Mutating a nanobody against a Moraxella AlpA family protein

The target is an AlpA family phage regulatory protein from Moraxella, or possibly one domain of it. The site considered here combines helices and loops near its C-terminus with a strand residue and loops from earlier in the chain.

Target sequence: MQTLSKGGLSTAKDILPLLPFGRTTLWRKCKNGKFPKPQRLNASVTVWRNDEVNGWLANPSAWENFA

The binder is a 126-residue nanobody, which starts as: QVQLVESGGALVQPGGSLRLSCAASGFTSSILVMRWYRQAPGKEREWVAAILLGADRTTYEDSVKGRFTISRDDARNTVYLQMNSLKPEDTAVYYCAASDIVVPGITTNDELFNHWGQGTQVTVSS

Here is the predicted structure of the unmutated complex.
């Protein structure tokens, strides 16, 4: 399983190839608390912390059910 | 079998800080969630903070949010609770608990946590 570089930031374009779903599902999961929330790097760029995305990738079911 | 041992409880003044530790030993590879609970004299046990192991995702009870921080040290199988800006209302026995499952609703129901420590006393008093 590929993961993202530790300590860095990634865009949707960077993370989507690692996910079992597409852009629409990604945003829905973020809204519903089922995927790490992104942050705005600036007015035009939205990013995720790589360490958080890697945490989701390690056990998606446990991550999604943790509340 | 999994064993959990809390330590770090003490008497401290209001406004002070304290760090609790929960050391896990035994067959710990199946543990997915660790949680701190507390029980004040004459009160029901209440949850305080939880951490999803492996992802470091955390959640807190509203009255401690911003003052308490749960964290872990993978190398030592230890979870910490850093408690800042302590108030007399924080006086309680603090317990750590562990669960090998994560299902909807589990983080609020202490009956689903199957491994418990013996507790450590925190007293906040002048």
């Amino acid at each position: 399983m590929q993961t993202l570089s530790k300590g860095g930031l990634s865009t949707a374009k960077d993370i989507l190839p690692l996910l079992p779903f597409g852009r629409t599902t990604l945003w829905r999961k973020c809204k519903n608390g089922k995927f790490p929330k992104p942050q705005r790097l600036n007015a035009s760029v939205t990013v995720w912390r790589n360490d958080e995305v890697n945490g989701w990738l390690a056990n998606p079911s446990a991550w999604e059910n943790f509340a | 079998q999994v064993q959990l041992v809390e330590s770090g409880g003490a008497l401290v003044q209001p406004g002070g800080s304290l760090r609790l530790s929960c050391a896990a030993s035994g067959f710990t590879s199946s543990i997915l969630v660790m949680r701190w609970y507390r029980q004040a004299p004459g009160k029901e046990r209440e949850w305080v903070a939880a951490i999803l192991l492996g992802a470091d995702r955390t959640t807190y009870e509203d009255s401690v949010k911003g003052r308490f921080t749960i964290s872990r040290d993978d190398a030592r199988n230890t979870v910490y609770l850093q408690m800042n800006s302590l108030k007399p209302e924080d006086t309680a026995v603090y317990y750590c608990a562990a669960s090998d499952i994560v299902v909807p609703g589990i983080t609020t129901n202490d009956e689903l946590f199957n491994h418990w420590g013996q507790g450590t006393q925190v007293t906040v008093s002048s």

Residues are numbered sequentially along each chain, not by an antibody scheme, and CDR1, CDR2 and CDR3 are the nanobody's binding loops. All structures and effects here are computational predictions, not measurements. Each variant is made from the current lead and compared with it. At first that is the starting design, which cannot be placed reliably on the target.

1. Is Val33Met a gain-of-affinity mutation? No, it reduces predicted affinity. This CDR1 position trades a short, branched side chain for a long, flexible one. Neither version has a dependable placement on the target, so contacts cannot explain the drop.

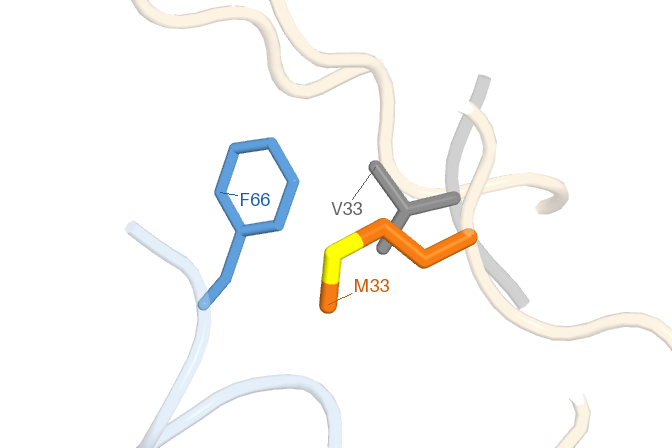
Binder mutation Val33Met near target Phe66, with the old side chain in gray, the new one in orange and the target in blue. Throughout, dashed lines are the polar contacts of just the one model drawn; the text goes by what most predictions agree on, which may be fewer bonds.

2. Only variants that improve predicted binding go forward, so does Val33Ile + Leu52Asn qualify? It doesn't; predicted binding goes down. The pair enlarges a CDR1 side chain and makes a CDR2 side chain polar. The binding mode stays uncertain, and neither mutation can be singled out.

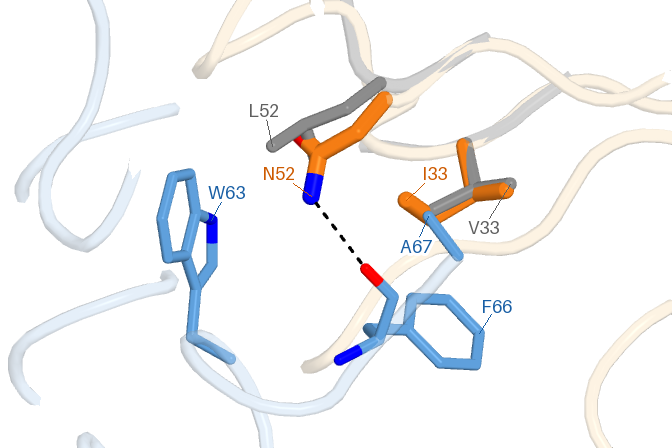
Val33Ile + Leu52Asn near target Trp63, Phe66 and Ala67, with the old binder laid onto the new pose.

3. Does binding rise after Val103Ile? No, it stays about flat in the prediction. Adding a carbon to this hydrophobic CDR3 residue is a conservative change, and the nanobody still has no clear position on the target. The starting design remains the current lead.

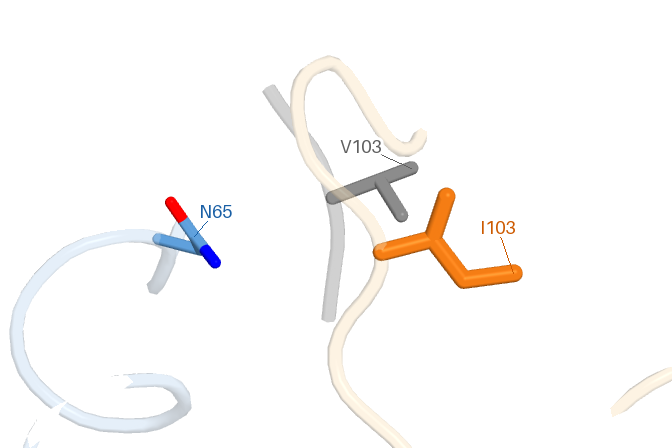
Val103Ile near target Asn65.

4. Does Ala55Val bring a gain in affinity? No, computed affinity falls. Valine adds branched, nonpolar bulk to CDR2, but the complex is too uncertain before and after to say what that bulk meets.

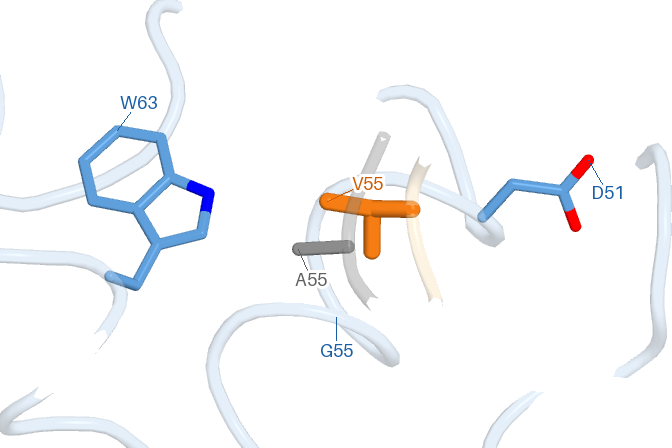
Ala55Val near target Asp51, Gly55 and Trp63.

5. Does Ala55Asn make the cut? It does; predicted binding goes up sharply. The nanobody now has a well-defined placement, in which its Asn55 hydrogen bonds to the backbone of target Gly33 and rests against target Trp63. Neither alanine nor valine can make a side-chain hydrogen bond, so the amide plausibly helps fix CDR2 in place. This variant becomes the current lead.

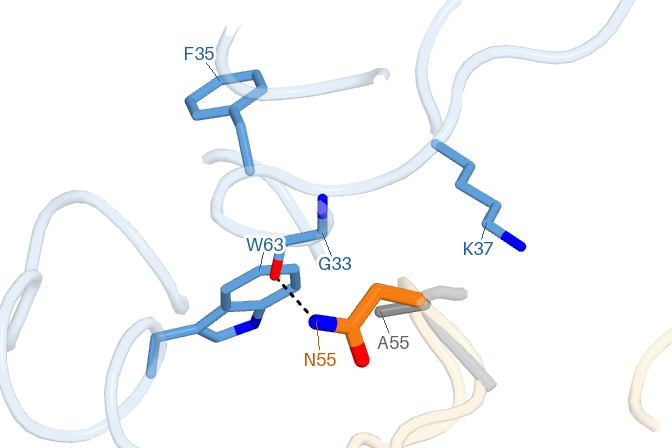
Ala55Asn near target Gly33, Phe35, Lys37 and Trp63, with the old binder laid onto the new pose.

6. Does binding rise after Ser29Tyr + Pro104Met? Yes, it is predicted to rise. In CDR1, Ser29 hydrogen bonds to target Asp51, whereas the larger tyrosine lies across target Lys6, Gly7 and Asp51. In CDR3, methionine meets target Ala62 just as proline does. The broader contact at 29 is suggestive, but this comparison cannot divide the credit. Both mutations carry forward.

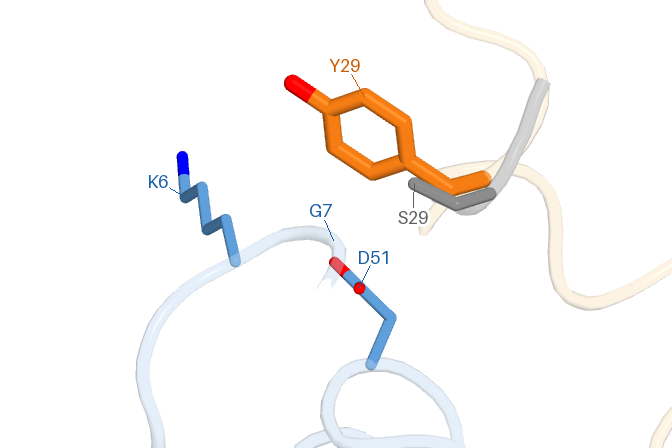
Ser29Tyr near target Lys6, Gly7 and Asp51.

7. Is Tyr29Thr a gain-of-affinity mutation? No, it greatly reduces modelled affinity. Threonine restores a hydrogen bond to target Asp51 but gives up the ring's packing against that residue and target Lys6 and Gly7. Covering this patch appears to be worth more than a small hydroxyl side chain's hydrogen bond.

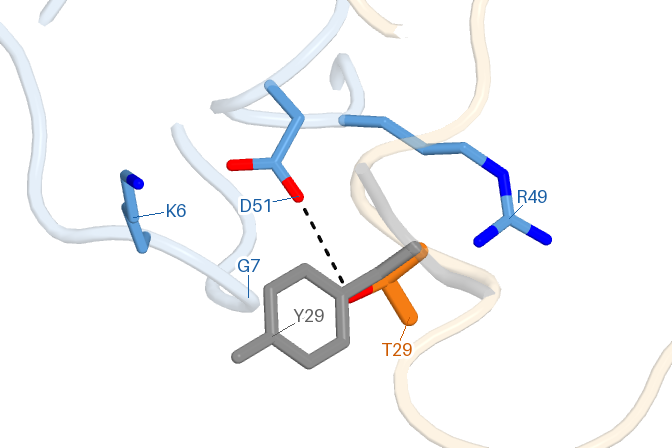
Tyr29Thr near target Lys6, Gly7, Arg49 and Asp51.

8. Does Gly54Pro qualify as an improvement? It doesn't; predicted binding drops steeply. Gly54 in CDR2 makes a backbone-to-backbone hydrogen bond with target Lys37, and with proline the nanobody no longer docks convincingly. Proline has no backbone NH and cannot adopt many of glycine's conformations, either of which could disrupt this close approach.

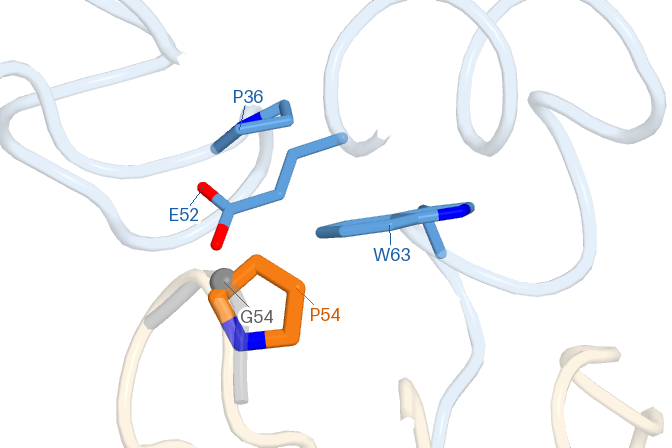
Gly54Pro near target Pro36, Glu52 and Trp63.

9. Does binding strengthen with Phe113Tyr? Yes, computed binding rises. This CDR3 residue gains a hydroxyl but has no lasting contact with the target in either form. Elsewhere, the binder's framework residue Arg76 gains packing against target Glu52. The benefit may be indirect, though the contacts do not show how it arises. Tyr113 joins the current lead.

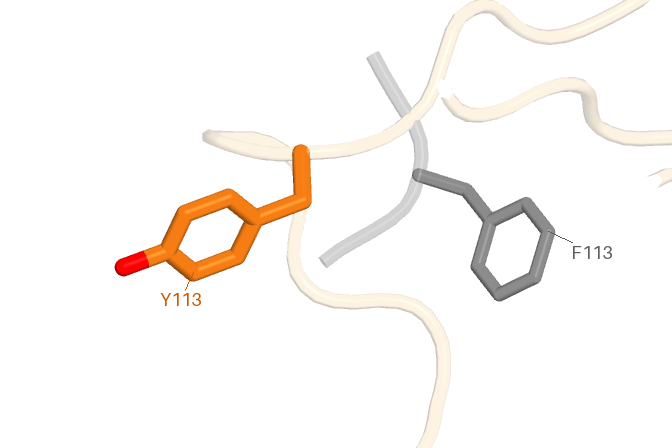
Phe113Tyr, with no target residue close enough to be drawn.

10. Does Thr59Val improve affinity? No, predicted affinity declines. Replacing a hydroxyl with a methyl lets this CDR2 residue touch target Phe66 as well as Ala67, but binder Arg76 loses its packing against target Glu52. The added local contact apparently does not repay what is lost, and Thr59 stays.

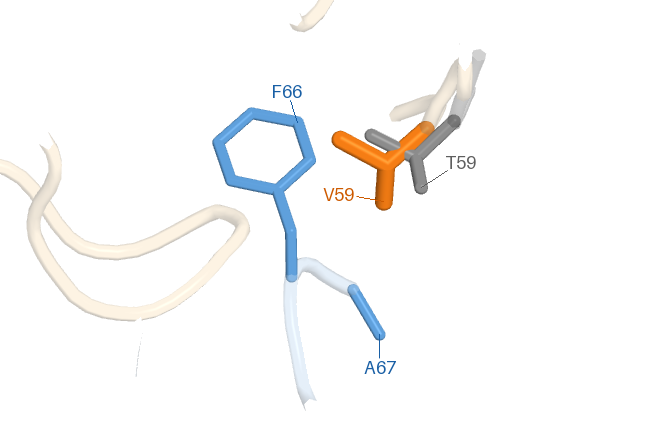
Thr59Val near target Phe66 and Ala67.

11. Does Thr28Ser + Gly105Ala earn a place? It doesn't; expected binding is essentially flat. Position 28 in CDR1 makes no consistent target contact either way. In CDR3, Gly105 only grazes target Ala67, while alanine settles against target Phe66. Meanwhile binder Met104 loses contact with target Ala62, so the gain and loss may cancel.

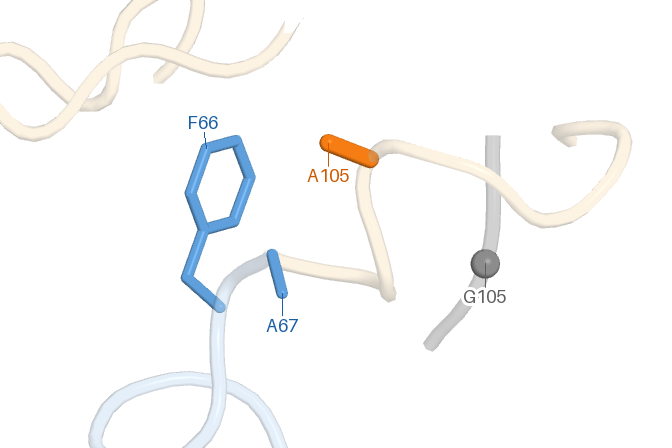
Gly105Ala near target Phe66 and Ala67, with the old binder laid onto the new pose.

12. Does binding rise after Leu52Tyr + Asn55Phe? No, it falls heavily in the prediction. In the current lead's CDR2, Leu52 nestles against target Trp63 and Phe66, while Asn55 bonds to the backbone of target Gly33 and touches target Lys37 and Trp63. The variant has no reliable placement. The new rings may crowd the site, and phenylalanine lacks the amide, but their effects cannot be separated.

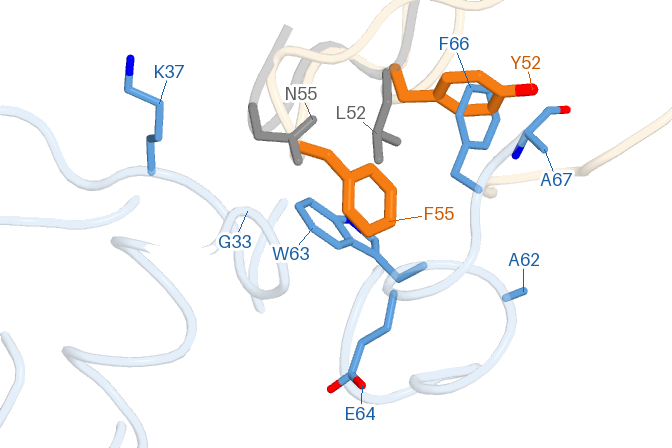
Leu52Tyr + Asn55Phe near target Gly33, Lys37, Trp63 and Phe66, with the variant laid onto the earlier design's pose.

13. Is Ser30Val a gain-of-affinity mutation? No, predicted affinity is much lower. Ser30 in CDR1 has no persistent target contact, and valine gains one with target Asp51. Its binder neighbour Tyr29, however, loses its packing against target Lys6 and Gly7 and its backbone hydrogen bond to target Arg49. The branched side chain seems to unsettle a more valuable interaction next door.

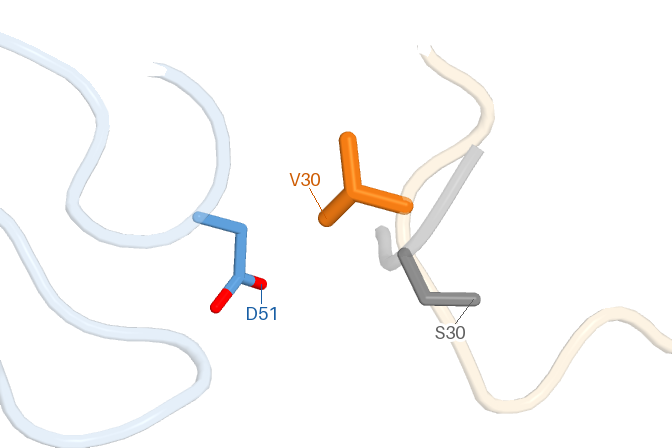
Ser30Val near target Asp51.

14. Does Tyr29Ser make the cut? It doesn't; modelled binding goes down. Serine keeps the backbone hydrogen bond to target Arg49 and bonds to target Asp51, but the ring's packing disappears, as does binder Gly54's backbone bond to target Glu52. Because binder Met104 is still present, this reversal shows that tyrosine makes its own contribution to the prediction.

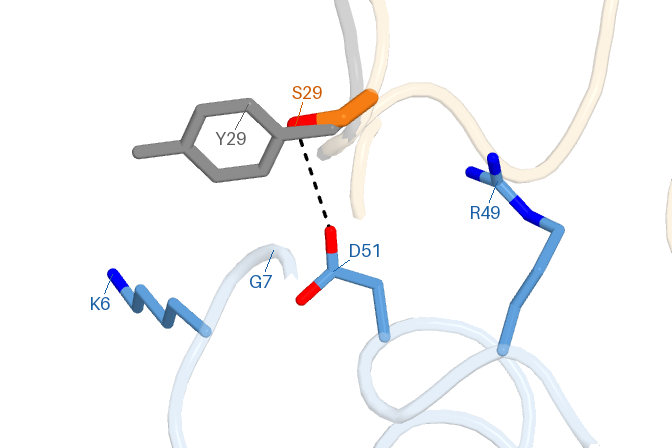
Tyr29Ser near target Lys6, Gly7, Arg49 and Asp51.

15. Does Leu32His + Val33Gly bring a gain in affinity? No, computed affinity falls a long way. In CDR1, Leu32 leans on target Glu52 and Val33 on target Phe66. With the first made more polar and the second stripped of its side chain, the binding mode becomes uncertain. Lost packing is a likely cause, though either mutation could be responsible.

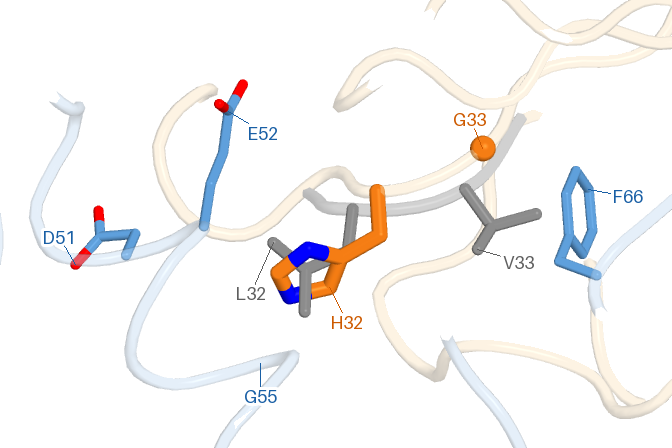
Leu32His + Val33Gly near target Asp51, Glu52, Gly55 and Phe66.

16. Does Tyr29Asp + Thr59Glu qualify? It doesn't; predicted binding is far weaker. Binder Asp29 keeps only the backbone bond to target Arg49, and its charge may repel target Asp51. Binder Glu59 reaches target Phe66 as well as Ala67, and binder Ile106 now meets that alanine too. However, binder Gly54 and Arg76 lose a hydrogen bond and packing, respectively, with target Glu52, and binder Asn55 comes away from target Trp63. The losses seem to dominate, with each mutation's share unknown.

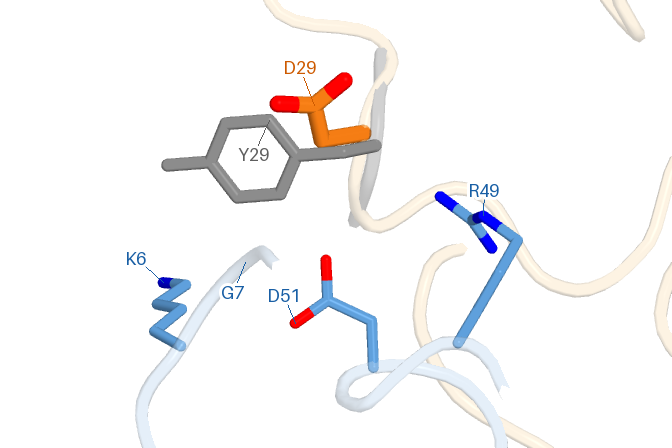
Tyr29Asp near target Lys6, Gly7, Arg49 and Asp51.

17. Does binding rise after Asn55Ile? No, it is predicted to fall sharply. Isoleucine is close to asparagine in size, but its side chain cannot hydrogen bond to the backbone of target Gly33, and the nanobody loses its well-defined placement. Nonpolar bulk beside target Lys37 and Trp63 appears to be no substitute for the amide.

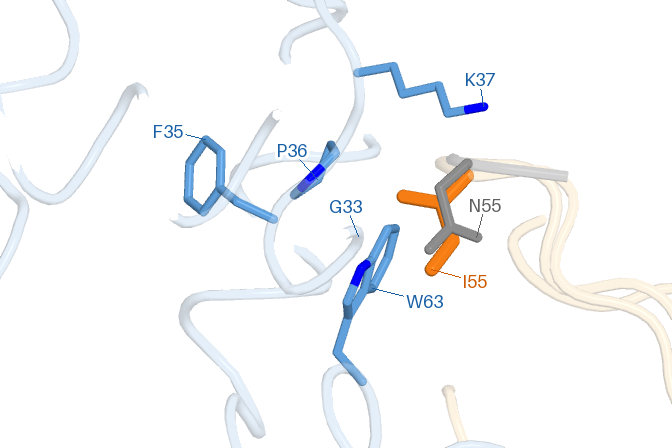
Asn55Ile near target Gly33, Lys37 and Trp63.

18. Is Asn55Ala a gain-of-affinity mutation? No, it greatly reduces expected affinity. Alanine touches target Gly33 and Trp63, but without the hydrogen bond or the contact with target Lys37. Binder Arg57 gains a bond to the backbone of target Trp63. Yet binder Tyr29 and Gly54 lose backbone bonds to target Arg49 and Glu52, respectively, and binder Arg76 stops packing against that glutamate. Asn55 may therefore help align much of the interface.

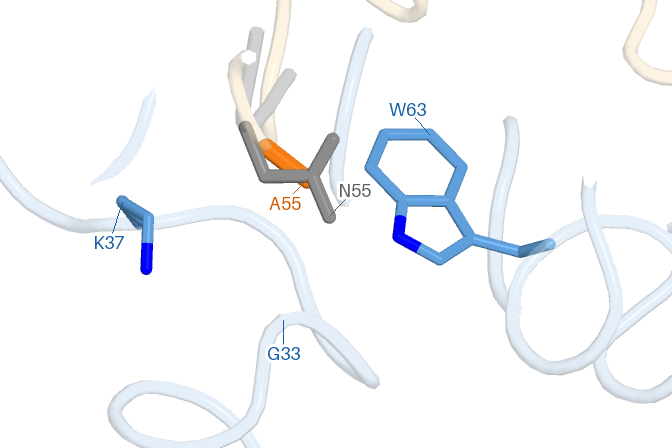
Asn55Ala near target Gly33, Lys37 and Trp63.

19. Does Ile31Val + Gly105Leu earn a place? It doesn't; predicted binding goes down substantially. Position 31 in CDR1 only brushes target Glu52 with either side chain. In CDR3, glycine's faint contact with target Ala67 gives way to a leucine with no stable partner on the target. These small contact changes do not explain so large a drop.

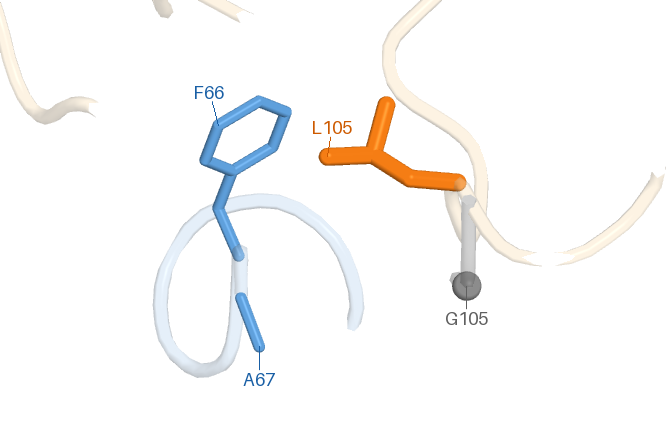
Gly105Leu near target Phe66 and Ala67.

The best design overall is variant 9, which carries Ser29Tyr + Ala55Asn + Pro104Met + Phe113Tyr. It is predicted to bind far better than the starting design, and its interface is modelled with confidence.

Final sequence: QVQLVESGGALVQPGGSLRLSCAASGFTYSILVMRWYRQAPGKEREWVAAILLGNDRTTYEDSVKGRFTISRDDARNTVYLQMNSLKPEDTAVYYCAASDIVVMGITTNDELYNHWGQGTQVTVSS

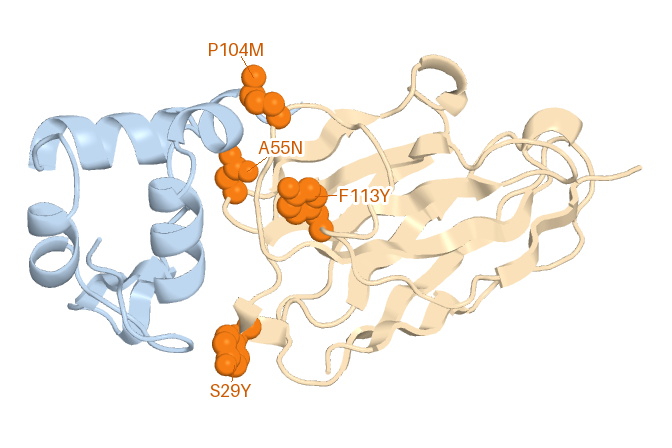
The whole final complex, with the target in pale blue, the binder in pale orange and the side chains that differ from the start as orange spheres.

What does this target want from a binder? The predictions most clearly favor asparagine at binder position 55, where a compact amide bonds to the backbone of target Gly33 while resting against target Lys37 and Trp63. At binder position 29 they favor tyrosine, whose broad ring covers target Lys6, Gly7 and Asp51, over small polar residues. At 54 they favor glycine over proline, keeping backbone hydrogen bonds to target Lys37 and Glu52.

Around these positions, the favored design meets the target's aromatic residues with modest hydrophobic side chains. Binder Val33, Ala50 and Leu52 gather at target Phe66, and binder Leu52 and Val102 lie against target Trp63. Binder Leu32 meets target Glu52, and binder Thr59 meets target Ala67. Binder Arg57 bonds to the target backbone at Gly33, Glu64 and Phe66, and binder Arg76 forms a salt bridge with target Glu52, although each arginine also sits near a positive target residue and neither is tested by mutation. In CDR3, Tyr113 is favored without a steady target contact, while the separate value of Met104 against target Ala62 is unknown.

The predictions disfavor nonpolar replacements at binder position 55, proline at 54, and valine at 30 or 59. They also disfavor the paired changes that put aromatic rings at 52 and 55 or remove hydrophobic side chains at 32 and 33. Above all, they favor keeping the existing network intact, since variants that gain a local contact while losing established ones elsewhere come out no better, and usually worse.